# Mutating a nanobody against a phosphopantetheine-binding protein

The target is a phosphopantetheine-binding protein from Micromonosporaceae.

Target sequence: MSHWIESLFTGLLPEATIAAAVADYPAYRDVDLAELGLESLATMQIAIRMTELFNYEIDYEAFTIGALQTLGGIERQLGLALTEV

Starting nanobody, numbered sequentially along the chain: QVQLQESGGGLVQAGGSLRLSCKASGIILSNYIVTWYRQAPGKERELVALIYRSGLVYTVDSVKGRFTISRDNVQNTVYLEMNNLKPEDTAVYYCNAERSSYGPDYWGQGTQVTVSS

The predicted pose of the binder on its target:
């Protein structure tokens, strides 16, 4: 079983961080991904994976500012309902 | 040149407390994600707790409420406070420091914790 966080972030975030974020998403949802260990160059890879794995259609105007700074932002971009908020 | 040194392990009776330390040289721990793992004989190493640069912490459910991770930036040391210890907490405890999945990570040598019933 593959959680969307695992699918997008394997190899791009520390494995312990991925496990923690899946287990306690509310605590991680709004944390800056850079604080969690995401390197700036990985942002493009995240966007590619969103397109490939979730059929995400890039809206370049909405995409350019802060959309991928947090897990919550990415969840909203993917249209995965925020039912757990 | 980089070293992480765990200390504070030992033998303790069930219900007891220990405080483990992970002191670093060659890096500044507040720039790293610092994680405590433990490994019992014949078992895989498992996550216990971690602390981020911001001070955000995570502790696995099996030790939640009993173990607390913290950092002293002046001493360049991360702690694991372990209370109400149980025999199943017996393991070698390791600290790990990393910035990201791409950069190098650093490990200490481990410190033995033994909890007798």
């Amino acid at each position: 079983m593959s959680h969307w966080i695992e699918s997008l972030f394997t190899g791009l975030l520390p494995e312990a961080t991925i496990a923690a974020a899946v287990a306690d998403y509310p605590a991680y949802r709004d944390v800056d991904l850079a604080e969690l260990g995401l390197e700036s160059l990985a942002t493009m890879q995240i966007a590619i994976r969103m397109t490939e794995l979730f059929n995400y259609e890039i809206d370049y105007e909405a995409f350019t500012i802060g959309a991928l700074q947090t897990l919550g932002g990415i969840e909203r971009q993917l249209g995965l309902a925020l039912t757990e908020v | 040149q980089v070293q992480l040194q765990e200390s504070g392990g030992g033998l303790v009776q069930a219900g007891g407390s220990l405080r483990l330390s992970c002191k670093a040289s060659g890096i500044i721990l507040s720039n790293y994600i610092v994680t405590w793992y433990r490994q019992a004989p014949g078992k895989e190493r498992e996550l216990v707790a971690l602390i981020y640069r911001s001070g955000l912490v995570y502790t696995v459910d099996s030790v939640k409420g009993r173990f607390t991770i913290s950092r002293d930036n002046v001493q360049n040391t991360v702690y694991l406070e372990m209370n109400n210890l149980k025999p199943e907490d017996t393991a070698v405890y390791y600290c790990n420091a990393e910035r990201s999945s791409y950069g190098p990570d650093y490990w200490g040598q481990g410190t033995q914790v033994t909890v007798s019933s």

All structures and outcomes below are computed predictions, and none has been tested experimentally.

## 1. Y58R and Y102T

The first mutant replaces two binder tyrosines: Y58 in CDR2, which lies against target A20, A23, D24 and Y28, and Y102 in CDR3, which meets target L12 and E39. The pair is predicted to impair binding severely, and the starting design is kept. No reliable complex emerges. Losing the rings probably costs packing, though the mutations cannot be judged separately.

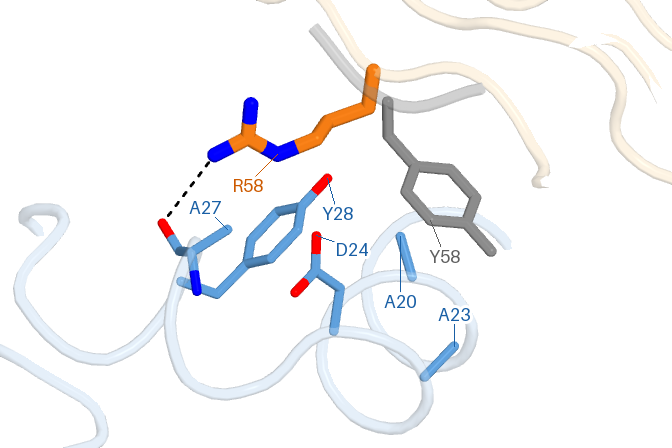
Y58R beside target A20, A23, D24, A27 and Y28, with the old side chain gray, the new one orange and target residues blue. Each close-up shows one of several predicted models, with close polar atoms joined by dashes; a bond that most other predictions lack is treated as absent in the text.

## 2. R99K

Binder R99, in CDR3, only grazes target G37. Lysine here is predicted to be advantageous, and R99K is carried forward. It keeps the positive charge and the same faint contact, so the interface offers no explanation for the gain.

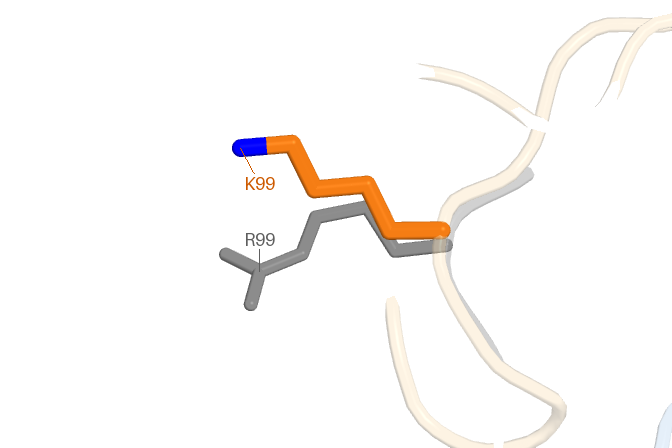
R99K, with no target residue near enough to draw.

## 3. Y58D

Aspartate replaces the binder ring that covers target A20, A23, D24 and Y28. This mutant is far inferior by the score to the best design so far and is discarded. Its placement on the target is uncertain. A short, charged side chain is probably a poor cover for this largely nonpolar patch, and target D24 may repel it.

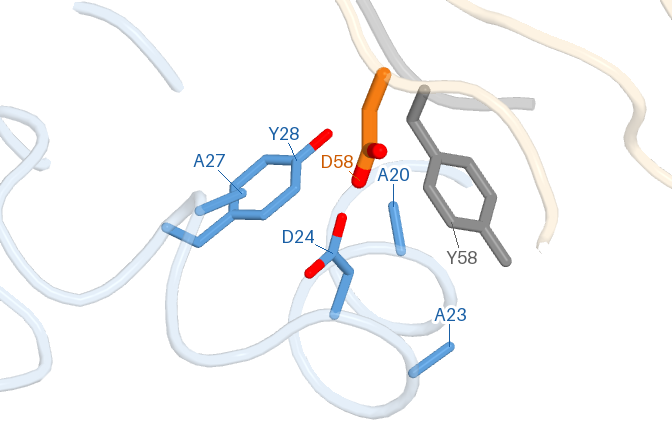
Y58D with target A20, A23, D24, A27 and Y28.

## 4. S101Y

In CDR3, binder S101 hydrogen-bonds to the backbone of target G11 and L12 and rests against L13 and P14. With tyrosine, the nanobody is expected to be a weaker binder, so serine stays. The ring touches target G11, L12 and L13 but loses the hydrogen bonds and the P14 contact. It may be too bulky to sit well against this loop.

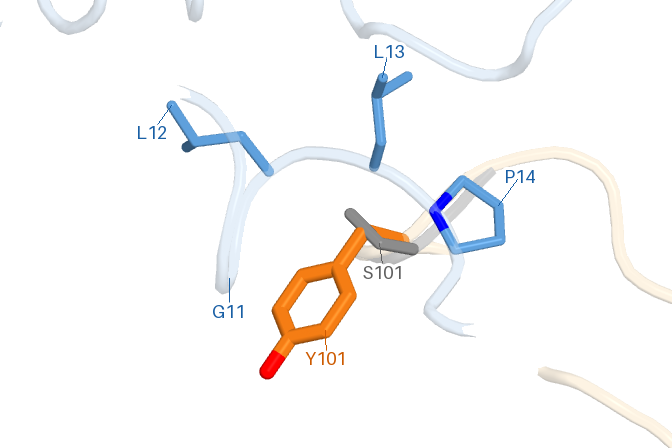
S101Y with target G11, L12, L13 and P14.

## 5. T35Y and Y102R

Binder T35, in CDR1, brushes target A16, while Y102 lies against target L12 and E39. Mutating both is predicted to be damaging, and neither mutation is kept. Y35 makes fuller contact with A16, but R102 leaves L12 and scarcely reaches E39, despite their opposite charges. Binder Y58 also loses target D24 and Y28. The lost aromatic packing may outweigh the added contact, although either mutation could be responsible.

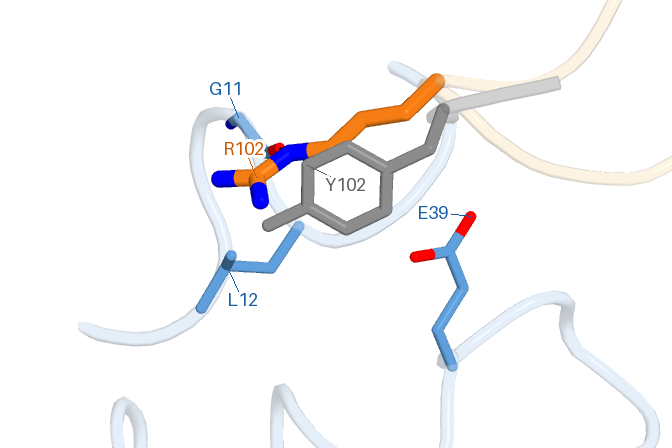
Y102R with target G11, L12 and E39.

## 6. Y52F

Binder Y52, in CDR2, hydrogen-bonds to target T17 and Y28 and nestles against both of them and L36. Phenylalanine is predicted to impair binding greatly and is rejected. The complex can no longer be modelled with confidence. Since only the hydroxyl is removed, its hydrogen bonds appear central to positioning the nanobody.

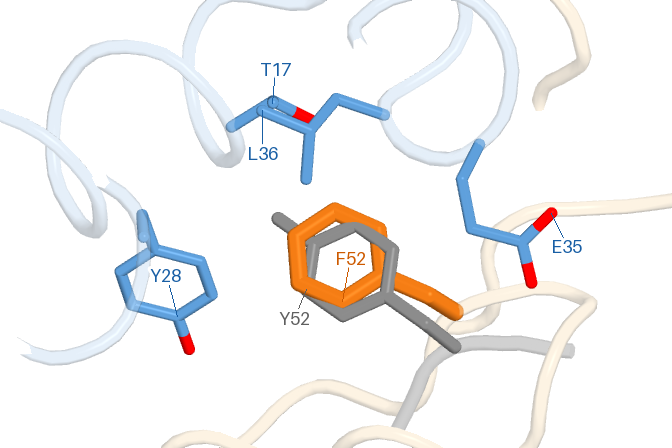
Y52F with target T17, Y28, E35 and L36.

## 7. Y58V

Valine takes the place of binder Y58 over target A20, A23, D24 and Y28. A much weaker binder is expected, and tyrosine is retained. No dependable binding mode is found. Nonpolar character alone seems insufficient, probably because valine cannot span the patch as a ring does.

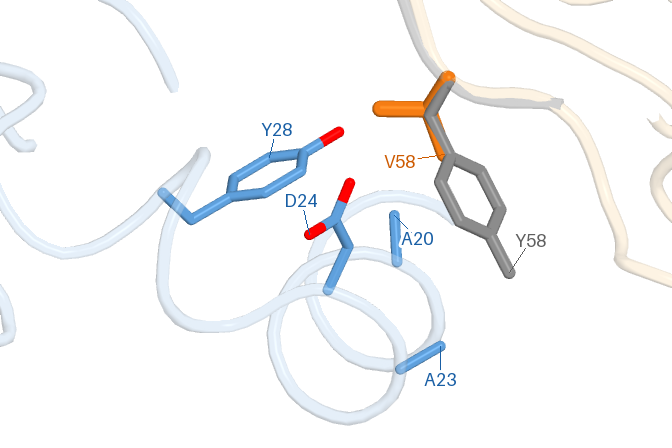
Y58V laid onto the earlier design's pose, with target A20, A23, D24 and Y28.

## 8. S101A

This mutation removes the hydroxyl of binder S101, the residue that hydrogen-bonds to the backbone of target G11 and L12 and touches L13 and P14. It is predicted to improve binding and joins R99K in the best design so far. A101 sits against target L12 and L13 without those hydrogen bonds. A methyl group may suit the leucines better, and it avoids the cost of stripping water from a hydroxyl.

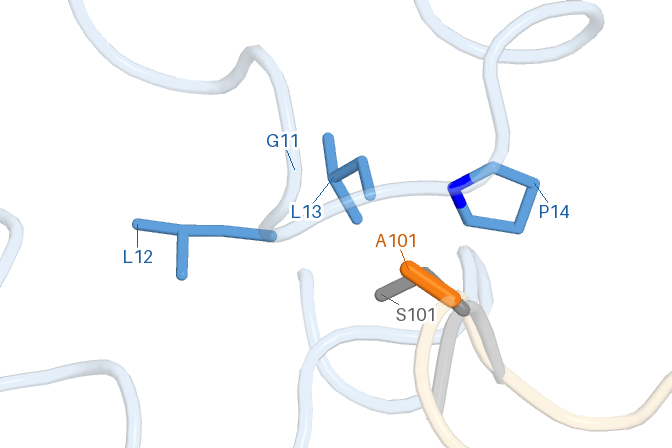
S101A with target G11, L12, L13 and P14.

## 9. S100W

Binder S100, in CDR3, contacts target G37 and E39 and forms a hydrogen bond with E39. By the score, tryptophan is inferior, and it is not adopted. W100 touches the same residues without the hydrogen bond. Elsewhere, binder Y52 gains target E35 but loses packing with T17, and binder Y102 gains target G11. Binder R53 and Y58 lose target E35 and A23, respectively. The large ring probably shifts the interface as well as displacing a useful polar partner for E39.

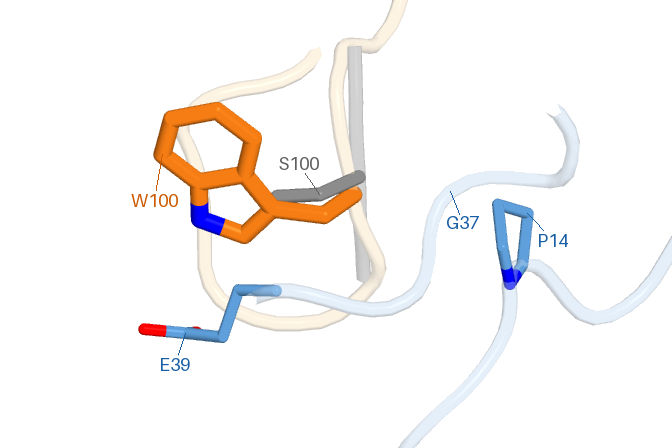
S100W with target P14, G37 and E39.

## 10. Y58T

Threonine offers a hydroxyl but no ring where binder Y58 meets target A20, A23, D24 and Y28. The mutation is predicted to be highly damaging and is dropped. The model settles on no trustworthy arrangement. As with valine and aspartate, the side chain is probably too short to cover this surface.

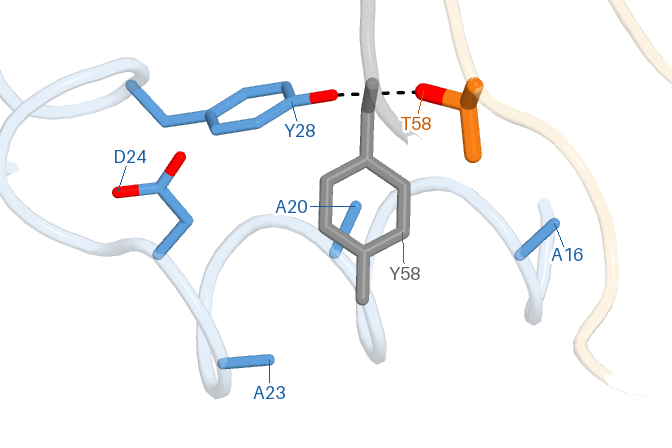
Y58T with target A16, A20, A23, D24 and Y28.

## 11. Y52G and Y58F

Both CDR2 tyrosines change: Y52, which engages target T17, Y28 and L36, and Y58, which covers target A20, A23, D24 and Y28. The mutant is expected to be a far weaker binder and is set aside. Its docking is unresolved. Glycine removes both ring and hydroxyl at position 52, which could account for the whole loss, so the effect of Y58F remains unknown.

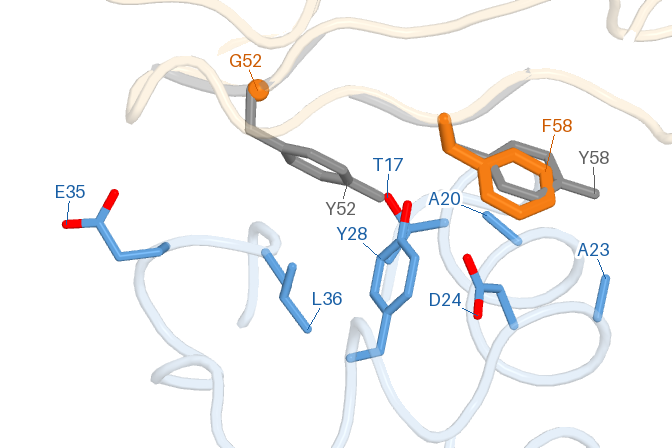
Y52G and Y58F laid onto the earlier design's pose, with target T17, A20, A23, D24, Y28, E35 and L36.

## 12. Y52K and K99M

Binder Y52 hydrogen-bonds to target T17 and Y28 and touches L36, whereas K99 barely reaches target G37. Together the mutations are predicted to impair binding sharply, leaving the best design so far unchanged. No credible complex results. Flexible, charged lysine is unlikely to reproduce the tyrosine's geometry, making Y52K the likelier cause, though K99M is not tested alone.

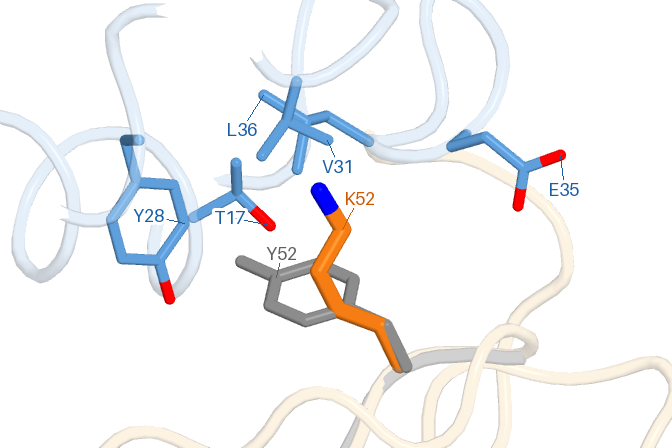
Y52K laid onto the earlier design's pose, with target T17, Y28, V31, E35 and L36.

## 13. S54D

At this stage binder S54, in CDR2, makes only light contact with target E35. Aspartate is far inferior by the score, so serine remains. The nanobody has no well-defined position on the target. Repulsion between the new carboxylate and E35 is a plausible cause.

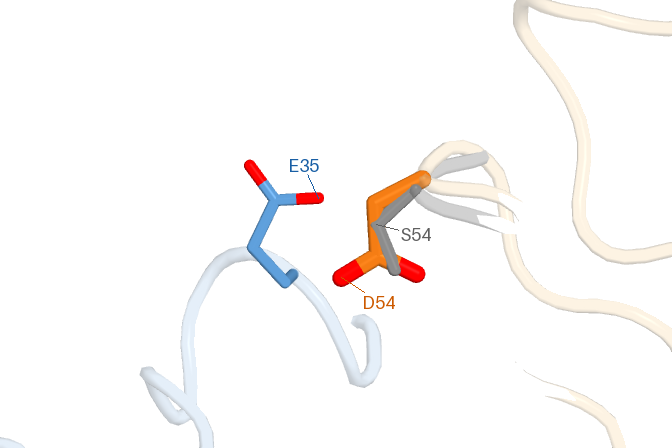
S54D laid onto the earlier design's pose, with target E35.

## 14. T35S and L56I

Binder T35 skims target A16, and L56, in CDR2, leans on target Y28. These conservative mutations are predicted to be very damaging together and are not kept. S35 still skims A16, while I56 contacts target V31 instead of Y28. Binder R53, Y58 and S100 lose contact with target E35, A23 and G37, respectively. Isoleucine's branching near the backbone may disturb the fit, but a contribution from T35S cannot be excluded.

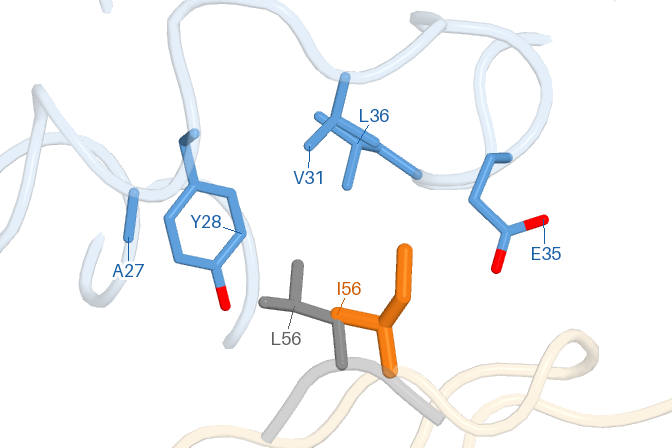
L56I with target A27, Y28, V31, E35 and L36.

## 15. I33R

Binder I33, in CDR1, lightly touches target P14, T17, E35, L36 and G37. Arginine is expected to give a much weaker binder, and isoleucine stays. The predicted complex becomes unreliable. Although E35 offers an opposite charge, this enclosed position probably lacks room for a long, charged side chain.

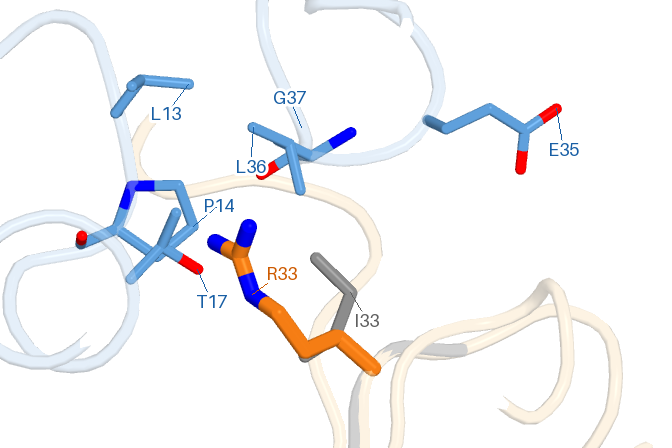
I33R laid onto the earlier design's pose, with target L13, P14, T17, E35, L36 and G37.

## 16. S54R and Y102F

Binder S54 sits at the edge of contact with target E35, and Y102 lies against target L12 and E39. The double mutant is superior by the score and becomes the best design so far. R54 rests against E35 and forms a backbone hydrogen bond with it, and binder Y52 also gains contact with E35. F102 preserves the tyrosine's contacts. A positive charge near E35 would fit the opposite result with S54D, but the gain cannot be assigned to either mutation alone.

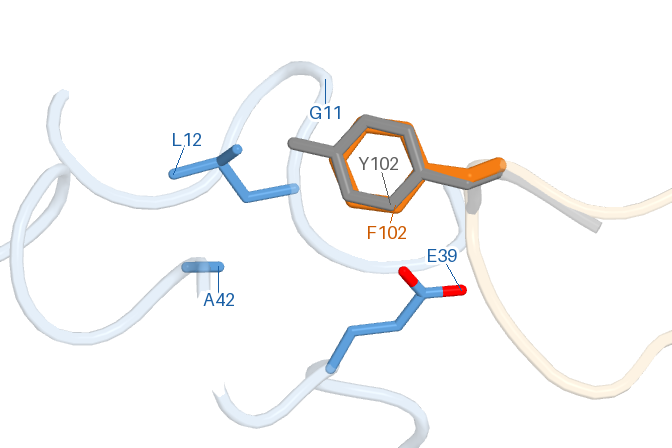
Y102F with target G11, L12, E39 and A42.

## 17. A101M

Methionine lengthens binder A101, which touches target L12 and L13. The mutation is predicted to impair binding, so alanine is retained. M101 reaches target G11 and P14 as well as both leucines, yet the extra contact brings no benefit. Taken with S101Y, this suggests that the loop accommodates a small side chain best.

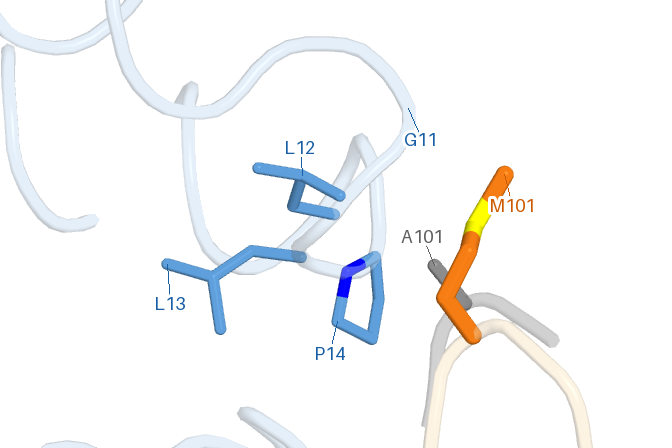
A101M with target G11, L12, L13 and P14.

## The final design and what the target favors

The best design overall is mutant 16, carrying S54R, R99K, S101A and Y102F. It is far superior to the starting nanobody by the score, and its interface is predicted with confidence.

Final sequence: QVQLQESGGGLVQAGGSLRLSCKASGIILSNYIVTWYRQAPGKERELVALIYRRGLVYTVDSVKGRFTISRDNVQNTVYLEMNNLKPEDTAVYYCNAEKSAFGPDYWGQGTQVTVSS

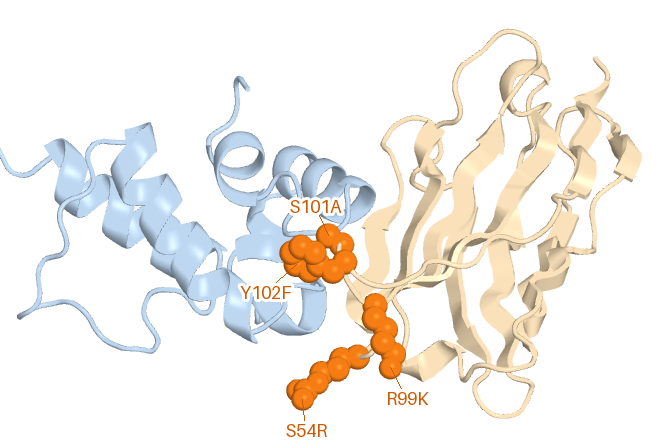
The final complex, with the target pale blue, the binder pale orange and side chains that differ from the start as orange spheres.

The predictions favor keeping both CDR2 tyrosines of the binder. Position 52 appears to need its hydroxyl for target T17 and Y28, and position 58 a broad ring over target A20, A23, D24 and Y28. Near target E35, the favored design has arginine at binder position 54 beside R53, with L56 against target Y28. Binder L47 and L50 cover target A16, and E98 meets target P14, though these positions are not varied.

In CDR3, the predictions favor lysine over arginine at 99, serine at 100 to hydrogen-bond with target E39, and alanine at 101 against target L12 and L13. A ring at 102 keeps contact with target L12 and E39 without needing a hydroxyl. The predictions argue against short side chains at binder position 58, a negative charge at 54, arginine at 33, bulk at 100 or 101, and the pairing of T35S with L56I.